An antibody Fv against a receiver domain, swap by swap

The surface this antibody covers is a patchwork of helix, strand and loop that takes in the very end of the target chain. It mixes hydrophobic side chains with charged ones and exposed backbone. The target is a response regulator receiver domain-containing protein from Aquimarina.

Target sequence: MSKTKETFCVIDDDLIHQFIIKKMIAGIPADFEKNVLVFSNGLEAITYLKNAISNHDELPDIILLDINMPIMNGWQFLEQYKSIFPSLNKKITIYILSSSDNPHDIARVKEFKEVSGYFIKPITENELEKLMTAI

Starting Fv: VH: QVQLQQSGPRLVRPSQTLSLTCAISGDSSSFTLFRYSWIRQSPSRGLEWLGRTLYLSSWTNDYAVSVKSRITVNPDTSRNQFTLQLNSVTPEDTALYYCARKRPFERGRFIWGQGTLVTVSS VL: QSALTQPASVSGSPGQSITISCTGTSSDIGQFNFVSWYQQHPDKAPKVLLYEVDKRPSGVSSRFSGSKSGNTASLTISGLQAEDQADYHCSSFNISDNWVFGGGTKLTVL

Predicted complex (target, then binder):
Amino acid sequence: MSKTKETFCVIDDDLIHQFIIKKMIAGIPADFEKNVLVFSNGLEAITYLKNAISNHDELPDIILLDINMPIMNGWQFLEQYKSIFPSLNKKITIYILSSSDNPHDIARVKEFKEVSGYFIKPITENELEKLMTAI
Amino acid sequence: QVQLQQSGPRLVRPSQTLSLTCAISGDSSSFTLFRYSWIRQSPSRGLEWLGRTLYLSSWTNDYAVSVKSRITVNPDTSRNQFTLQLNSVTPEDTALYYCARKRPFERGRFIWGQGTLVTVSS
Amino acid sequence: QSALTQPASVSGSPGQSITISCTGTSSDIGQFNFVSWYQQHPDKAPKVLLYEVDKRPSGVSSRFSGSKSGNTASLTISGLQAEDQADYHCSSFNISDNWVFGGGTKLTVL
């Protein structure tokens, strides 16, 4: 049986949170190869996606996107993502990481049909495991 | 083309163990590629997900809180099947029991078996 | 009771469009786009119509469409046909629990 590979992308300016998520992904049992990309702001992430747009294997399968980041925040990233969405040859699942159950942020997430859901930070290992097994 | 064939007794007495089997046919894919669930349907509760088994690096189970203390779901890779055991049943466990299978990353795309009506009564 | 709320019944005439609602909490529906819909004819197993809100498996008619707004998901059946008379169930994934279901909706085609 050929191994499958799933690429996770964490876009979060909190280096500790990046490390914790990366460690949790690595520790969850899977019958597929796991690859994790990390970016500290939306600009680094969208630049990578634009450069990888024609390379299906370099695009992530799942993006965990923090809202509050310097340089380019999560909302600005999503606006840029909308513009490249028609050119992508791969379905990318995007989850927002929110620091609070703020009704305004939650309502705003729903304005982006490209977003598959959201989590309230910090995401737990159990939540991530359930998400990965549903994936 | 894929078919989930259910078998098992249709009458179970209170306090006994309900046991059902689901056999997969019509698919040459590896048994470990899928997620295997049991779901039941009753007039009072509607459809209720009971639990699943799935293979990651080993077989892992995940059970609904409502039945977690009484349920076991077991895979049998060699026979291309999986089983449900529900211990200490009561008349409230009377339901139409379904097995279901899904691929990972297709959230909610279950393929269902035909169902087995299990009556729990004296 | 069912975790998700559906109307007990809806009805429509051939050729019309009908909509069936499915409401839960933010944890049931609002948080993720994991809503699915199943059609169940009498004495038959449920059959998936839609998954991940609006994705339609091959072999399912384009007359079936789905949407979600807030904590409410909707199944719309356009061009209603006699064969659409069935029970319709919604389901979603709750990250703190697992798969949850609605109570079902009986569709009558007049």

All structures and binding effects here come from computation, not measurement. Binder residues carry H: or L: for the heavy or light chain, and target residues have no prefix. Numbering runs sequentially along each chain. Each mutant is compared with the baseline, the best design so far.

H:Arg107 hydrogen-bonds to Tyr95 and rests on Ile135, while L:Phe34 also leans on Tyr95. Is H:p.Arg107Tyr/L:p.Phe34Met a help, a hindrance, or neither?

Prediction: A hindrance, so the baseline stays. The mutant has no reliable pose to inspect. Both swaps alter partners of Tyr95, and either could be responsible.

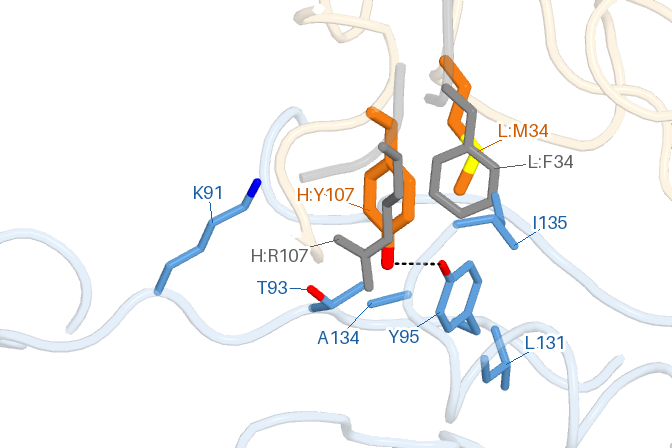
H:p.Arg107Tyr/L:p.Phe34Met near Tyr95 and Ile135, with old side chains gray, new ones orange and target residues blue. Each close-up shows one of several predicted models, with close polar atoms joined by dashes; only those that persist from model to model count as bonds in the text.

H:Arg35 hydrogen-bonds to the Thr133 backbone, L:Phe32 sits against Tyr95, Gly117 and Phe119, and L:Ser96 grazes Lys130. If we introduce H:p.Arg35Lys/L:p.Phe32Thr/L:p.Ser96Tyr, does binding go down?

Prediction: Yes, it drops. The new contacts are uncertain. Removing a ring from between aromatic neighbours is a plausible cost, though the swaps cannot be separated.

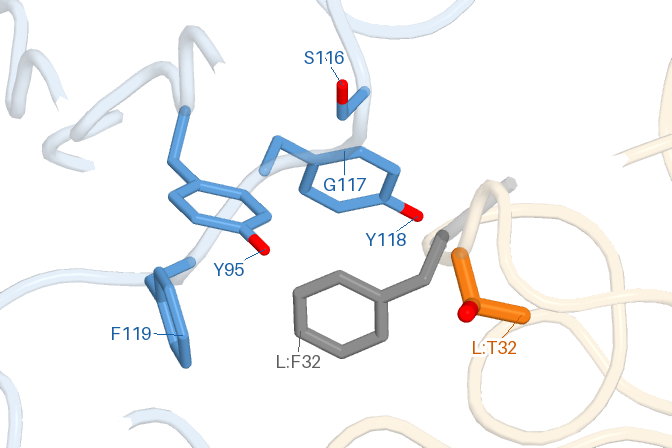
L:p.Phe32Thr near Tyr95, Gly117 and Phe119, overlaid on the earlier pose.

Does H:p.Arg107Asn alone, replacing the arginine that reaches Tyr95 and Ile135, make this a better binder?

Prediction: No, a worse one. No dependable pose emerges. Asparagine can form hydrogen bonds, but it may be too short to reach Tyr95 as this baseline sits.

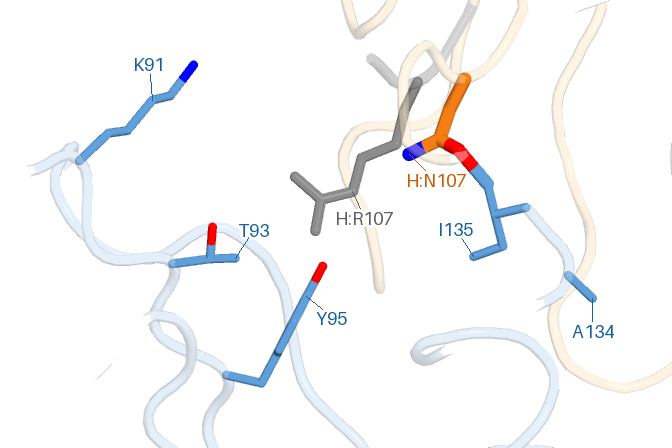
H:p.Arg107Asn beside Tyr95 and Ile135.

H:Ser57, in CDR-H2, only brushes Pro29. Would H:p.Ser57Met give a stronger or weaker binder?

Prediction: Weaker. Methionine might be too bulky here, but without a trustworthy pose the cause stays open.

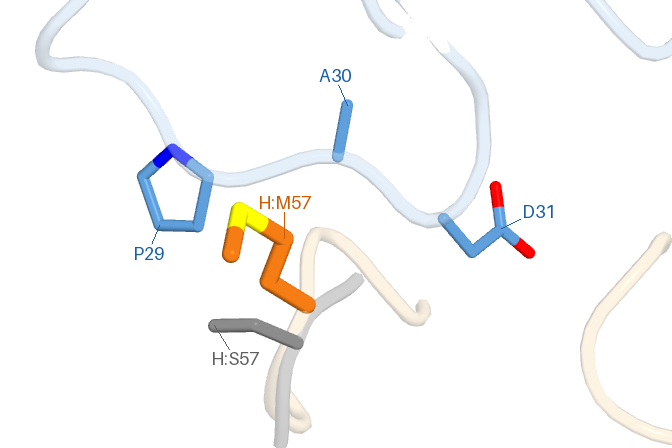
H:p.Ser57Met beside Pro29, Ala30 and Asp31.

In CDR-H1, H:Ser30 has no lasting target contact, while H:Arg35 bonds to the Thr133 backbone. Is the effect of H:p.Ser30Tyr/H:p.Arg35Asn on affinity positive, negative, or null?

Prediction: Negative. The mutant cannot be placed with confidence, and the cost could come from either the added ring or the asparagine.

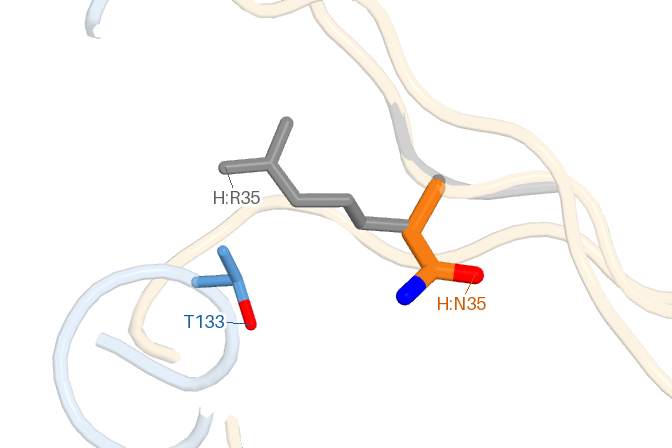
H:p.Arg35Asn near Thr133, overlaid on the earlier pose.

CDR-L1 pairs backbone to backbone with the target, L:Gln31 with Tyr118 and L:Asn33 with Ser116. Between them, L:Phe32 meets Tyr95, Gly117 and Phe119. Is binding diminished in L:p.Gln31Asn/L:p.Phe32Trp/L:p.Asn33Val?

Prediction: Yes, diminished, and the starting design remains the baseline. The pose is unresolved, but reshaping three consecutive side chains may disturb that close pairing.

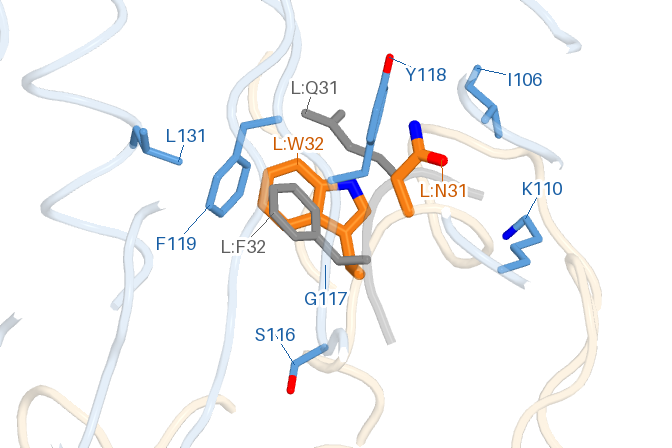
L:p.Gln31Asn/L:p.Phe32Trp near Gly117, Tyr118 and Phe119.

H:Leu54, in CDR-H2, presses against Thr133. What is the verdict on H:p.Leu54Ala: help, hindrance, or neither?

Prediction: A help, and this becomes the baseline. Alanine still touches Thr133, but the binder shifts. H:Leu33 now meets Pro29, Ala30 and Asp31, and L:Lys55 is no longer close to the like-charged Lys91, while H:Leu56 leaves Pro29 and L:Phe32 leaves Gly117. The smaller side chain probably lets the Fv settle more comfortably.

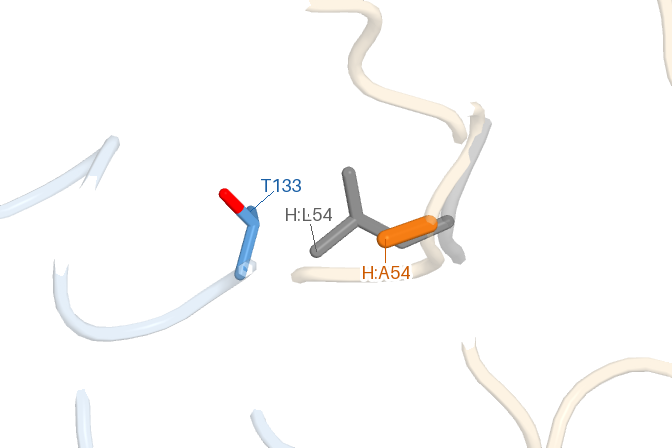
H:p.Leu54Ala at Thr133, with the old binder overlaid on the new pose.

H:Leu33 lies along Pro29, Ala30 and Asp31, and L:Lys55 has no regular target partner. If we introduce H:p.Leu33Glu/L:p.Lys55Glu, does binding go down?

Prediction: No, it goes up, and both swaps carry forward. H:Glu33 merely skims Ser2, and L:Glu55 makes no stable contact. The pose moves again, giving the framework residue H:Asp62 a salt bridge to Lys130 and taking H:Arg52 and H:Ala54 off Thr133. Added negative charge may suit this lysine-bearing surface, but neither swap can claim the gain alone.

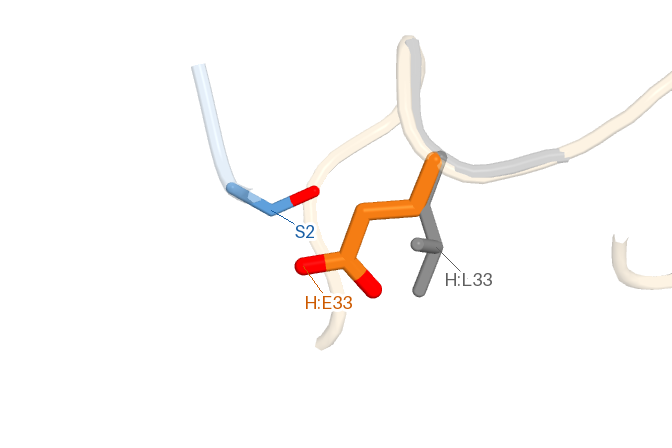
H:p.Leu33Glu near Ser2, with the old binder overlaid on the new pose.

L:Phe34 and L:Phe93 both touch Ile135, and the former also meets Tyr95. Does L:p.Phe34Thr/L:p.Phe93Tyr make a better binder?

Prediction: No, it is about the same, and the baseline stays. L:Thr34 hardly reaches Ile135, whereas L:Tyr93 covers Ala134 and Ile135. CDR-H2 gains contacts with Asp31 as L:Trp99 loses Ile135, so gains and losses may cancel.

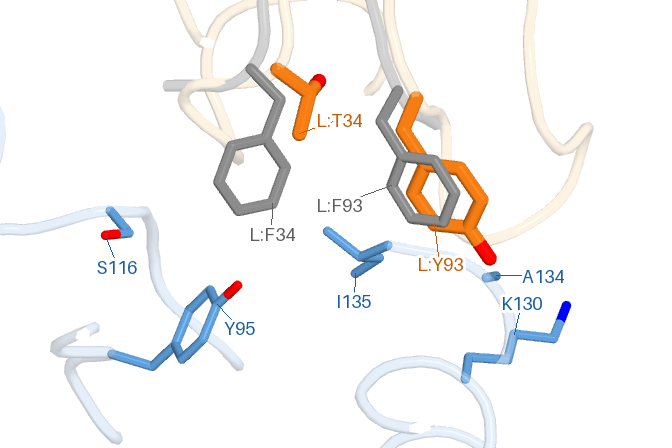
L:p.Phe34Thr/L:p.Phe93Tyr near Tyr95, Ala134 and Ile135.

H:Glu33 skims Ser2, L:Phe32 nestles against Tyr95, Gly117 and Phe119, and L:Ile95 lies on Glu127 and Lys130. Would H:p.Glu33Gly/L:p.Phe32Val/L:p.Ile95Arg be stronger or weaker?

Prediction: Much weaker, with no credible pose. Valine may leave the aromatic site underfilled, arginine may repel Lys130, and glycine may loosen its loop. Their shares are unknown.

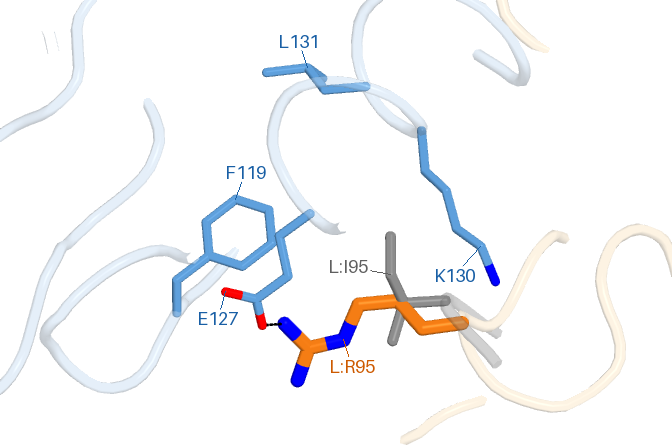
L:p.Ile95Arg near Phe119, Glu127 and Lys130.

In the current baseline, H:Arg107 rests on Ile135 without its earlier bond to Tyr95. Is the effect of H:p.Arg107Ser positive, negative, or null?

Prediction: Positive, and the swap is kept. Serine scarcely touches Ile135, but H:Arg52 and H:Ala54 return to Thr133, and H:Leu56 reaches Met132. With its hydrogen bond already gone, the arginine may be dispensable bulk whose removal lets CDR-H2 close in.

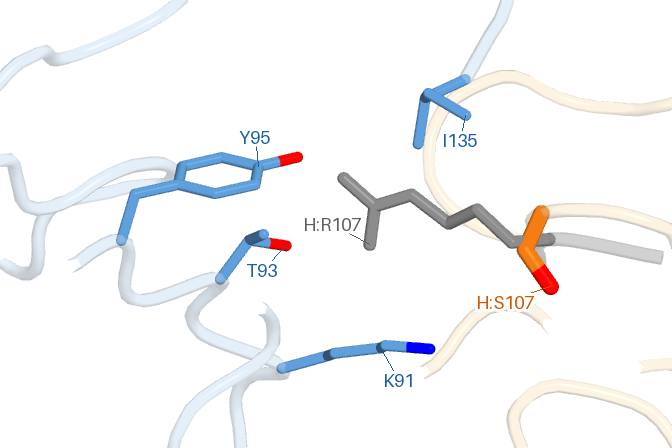
H:p.Arg107Ser near Tyr95 and Ile135.

H:Phe105, in CDR-H3, sets its ring against Glu6 and Ile62 while its backbone bonds to Lys91 and Ile135. Is binding diminished in H:p.Phe105Arg?

Prediction: No, it is enhanced, giving a new baseline. Arginine keeps those backbone bonds and forms salt bridges with Glu6 and Asp61. A long, positive side chain seems to suit this acidic spot better than a neutral ring.

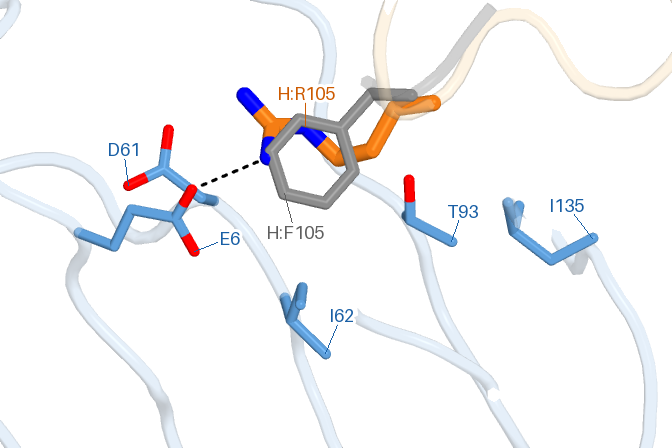
H:p.Phe105Arg among Glu6, Asp61 and Ile62.

H:Ser107 makes only glancing contact with Ile135. Is restoring arginine with H:p.Ser107Arg a help, a hindrance, or neither?

Prediction: Neither, really, so serine stays. Arginine hydrogen-bonds to Thr93, Tyr95 and the Ile135 backbone, but it sits near the positive Lys91, and H:Arg105 loses its bonds to Asp61 and Lys91. These effects appear to offset each other, suggesting that this position's value depends on its neighbours.

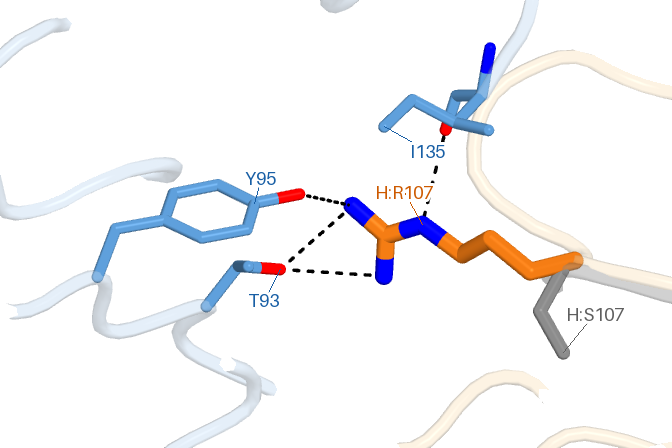
H:p.Ser107Arg beside Thr93, Tyr95 and Ile135.

L:Gln31 lies against Tyr118 and bonds to its backbone through both main chain and side chain. If we introduce L:p.Gln31Leu, does binding go down?

Prediction: Yes, it drops sharply. Leucine keeps the main-chain bond and touches Ile106 and Tyr118, but cannot make the side-chain bond. The heavy chain also loses bonds to Met132 and Thr133. Extra hydrophobic contact is apparently a poor substitute for the glutamine amide.

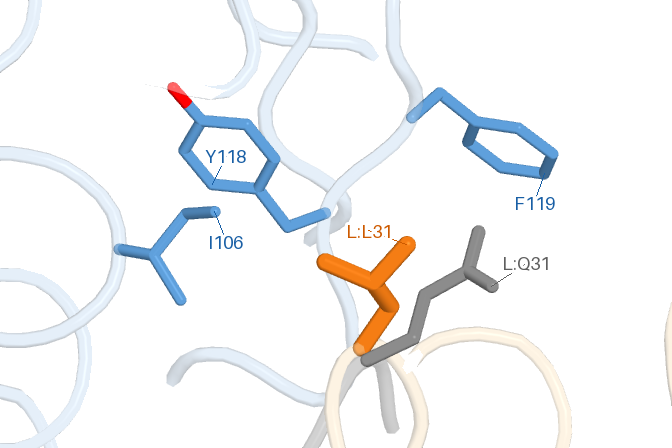
L:p.Gln31Leu near Ile106 and Tyr118.

H:Arg105 pairs with Glu6 and Asp61, and its backbone bonds to Lys91 and Ile135. Does H:p.Arg105Thr make a better binder?

Prediction: No, a worse one, so arginine stays. Threonine retains only the bond to Lys91. It probably lacks both the reach and the charge to engage the acidic pair.

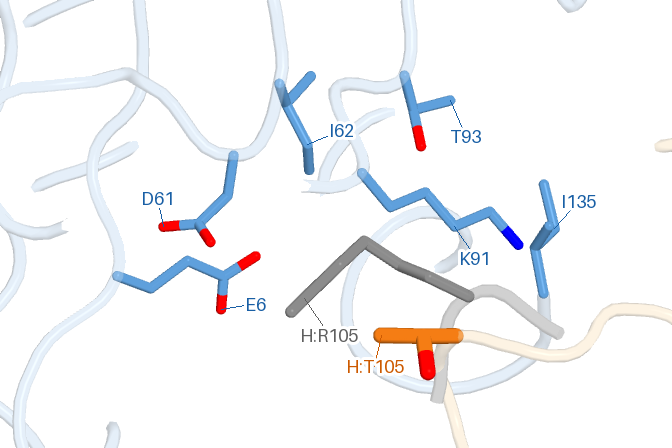
H:p.Arg105Thr near Glu6, Asp61 and Lys91.

H:Glu33 now has no consistent contact, H:Arg35 bonds to the backbone of Met132 and Thr133, and L:Phe34 touches Tyr95, Ser116 and Ile135. Would H:p.Glu33Leu/H:p.Arg35Ala/L:p.Phe34Val be stronger or weaker?

Prediction: Stronger, and all three swaps are kept. H:Leu33 settles against Ser2 and Lys3, while H:Ala35 and L:Val34 only graze the target. H:Pro104 gains Thr133, and H:Arg105 gains Ile62, though it loses its Asp61 salt bridge and nears the like-charged Lys3. Smaller side chains may give CDR-H3 room to settle, but no swap is tested alone.

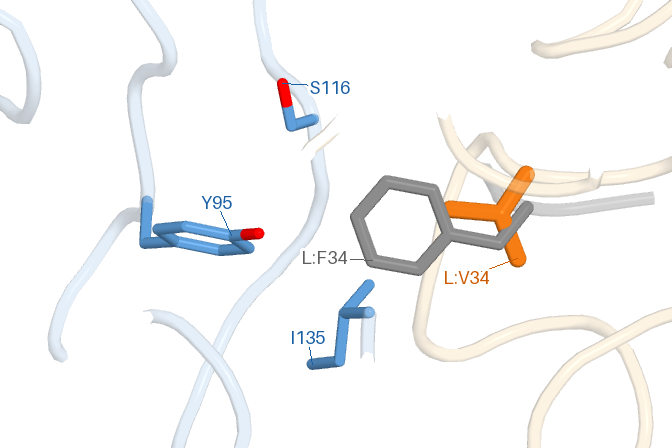
L:p.Phe34Val near Tyr95, Ser116 and Ile135.

This mutant is the best of the series and is predicted to bind far better than the start. With H:Leu33 restored, its net changes are H:p.Arg35Ala/H:p.Leu54Ala/H:p.Phe105Arg/H:p.Arg107Ser/L:p.Phe34Val/L:p.Lys55Glu.

Final Fv: VH: QVQLQQSGPRLVRPSQTLSLTCAISGDSSSFTLFAYSWIRQSPSRGLEWLGRTAYLSSWTNDYAVSVKSRITVNPDTSRNQFTLQLNSVTPEDTALYYCARKRPRESGRFIWGQGTLVTVSS VL: QSALTQPASVSGSPGQSITISCTGTSSDIGQFNVVSWYQQHPDKAPKVLLYEVDERPSGVSSRFSGSKSGNTASLTISGLQAEDQADYHCSSFNISDNWVFGGGTKLTVL

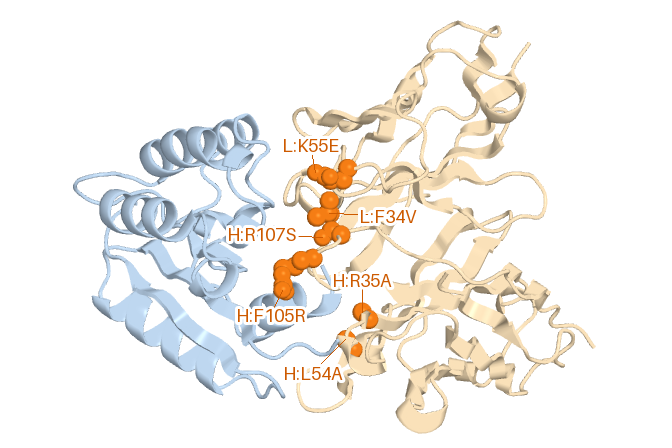
The whole final complex, with the target pale blue, the binder pale orange and side chains that differ from the start as orange spheres.

For this target, the predictions most clearly favor a long, positive side chain at H:105, facing Glu6, and a glutamine at L:31 that can bond to the Tyr118 backbone. Beside it, the best design keeps L:Phe32 against Tyr95 and Phe119, and L:Asn33 along the backbone of Val115 and Ser116. Hydrophobic residues carry much of the remaining modelled interface: L:Phe93 and L:Trp99 on Ile135, L:Ile95 on Glu127 and Lys130, and H:Leu56 among Ala30, Phe32, Met132 and Thr133. The acidic H:Asp62 and L:Glu52 pair with Lys130 and Lys91.

The predictions also favor small residues in places: alanine at H:54 and, depending on its surroundings, serine at H:107. Support for H:Ala35, L:Val34 and L:Glu55 comes only from combined swaps. They argue against leucine at L:31, threonine at H:105, methionine at H:57 and, in the starting pose, asparagine at H:107. Every mutant that replaces L:Phe32 also fares worse, though always alongside other swaps, so keeping that ring is the cautious choice.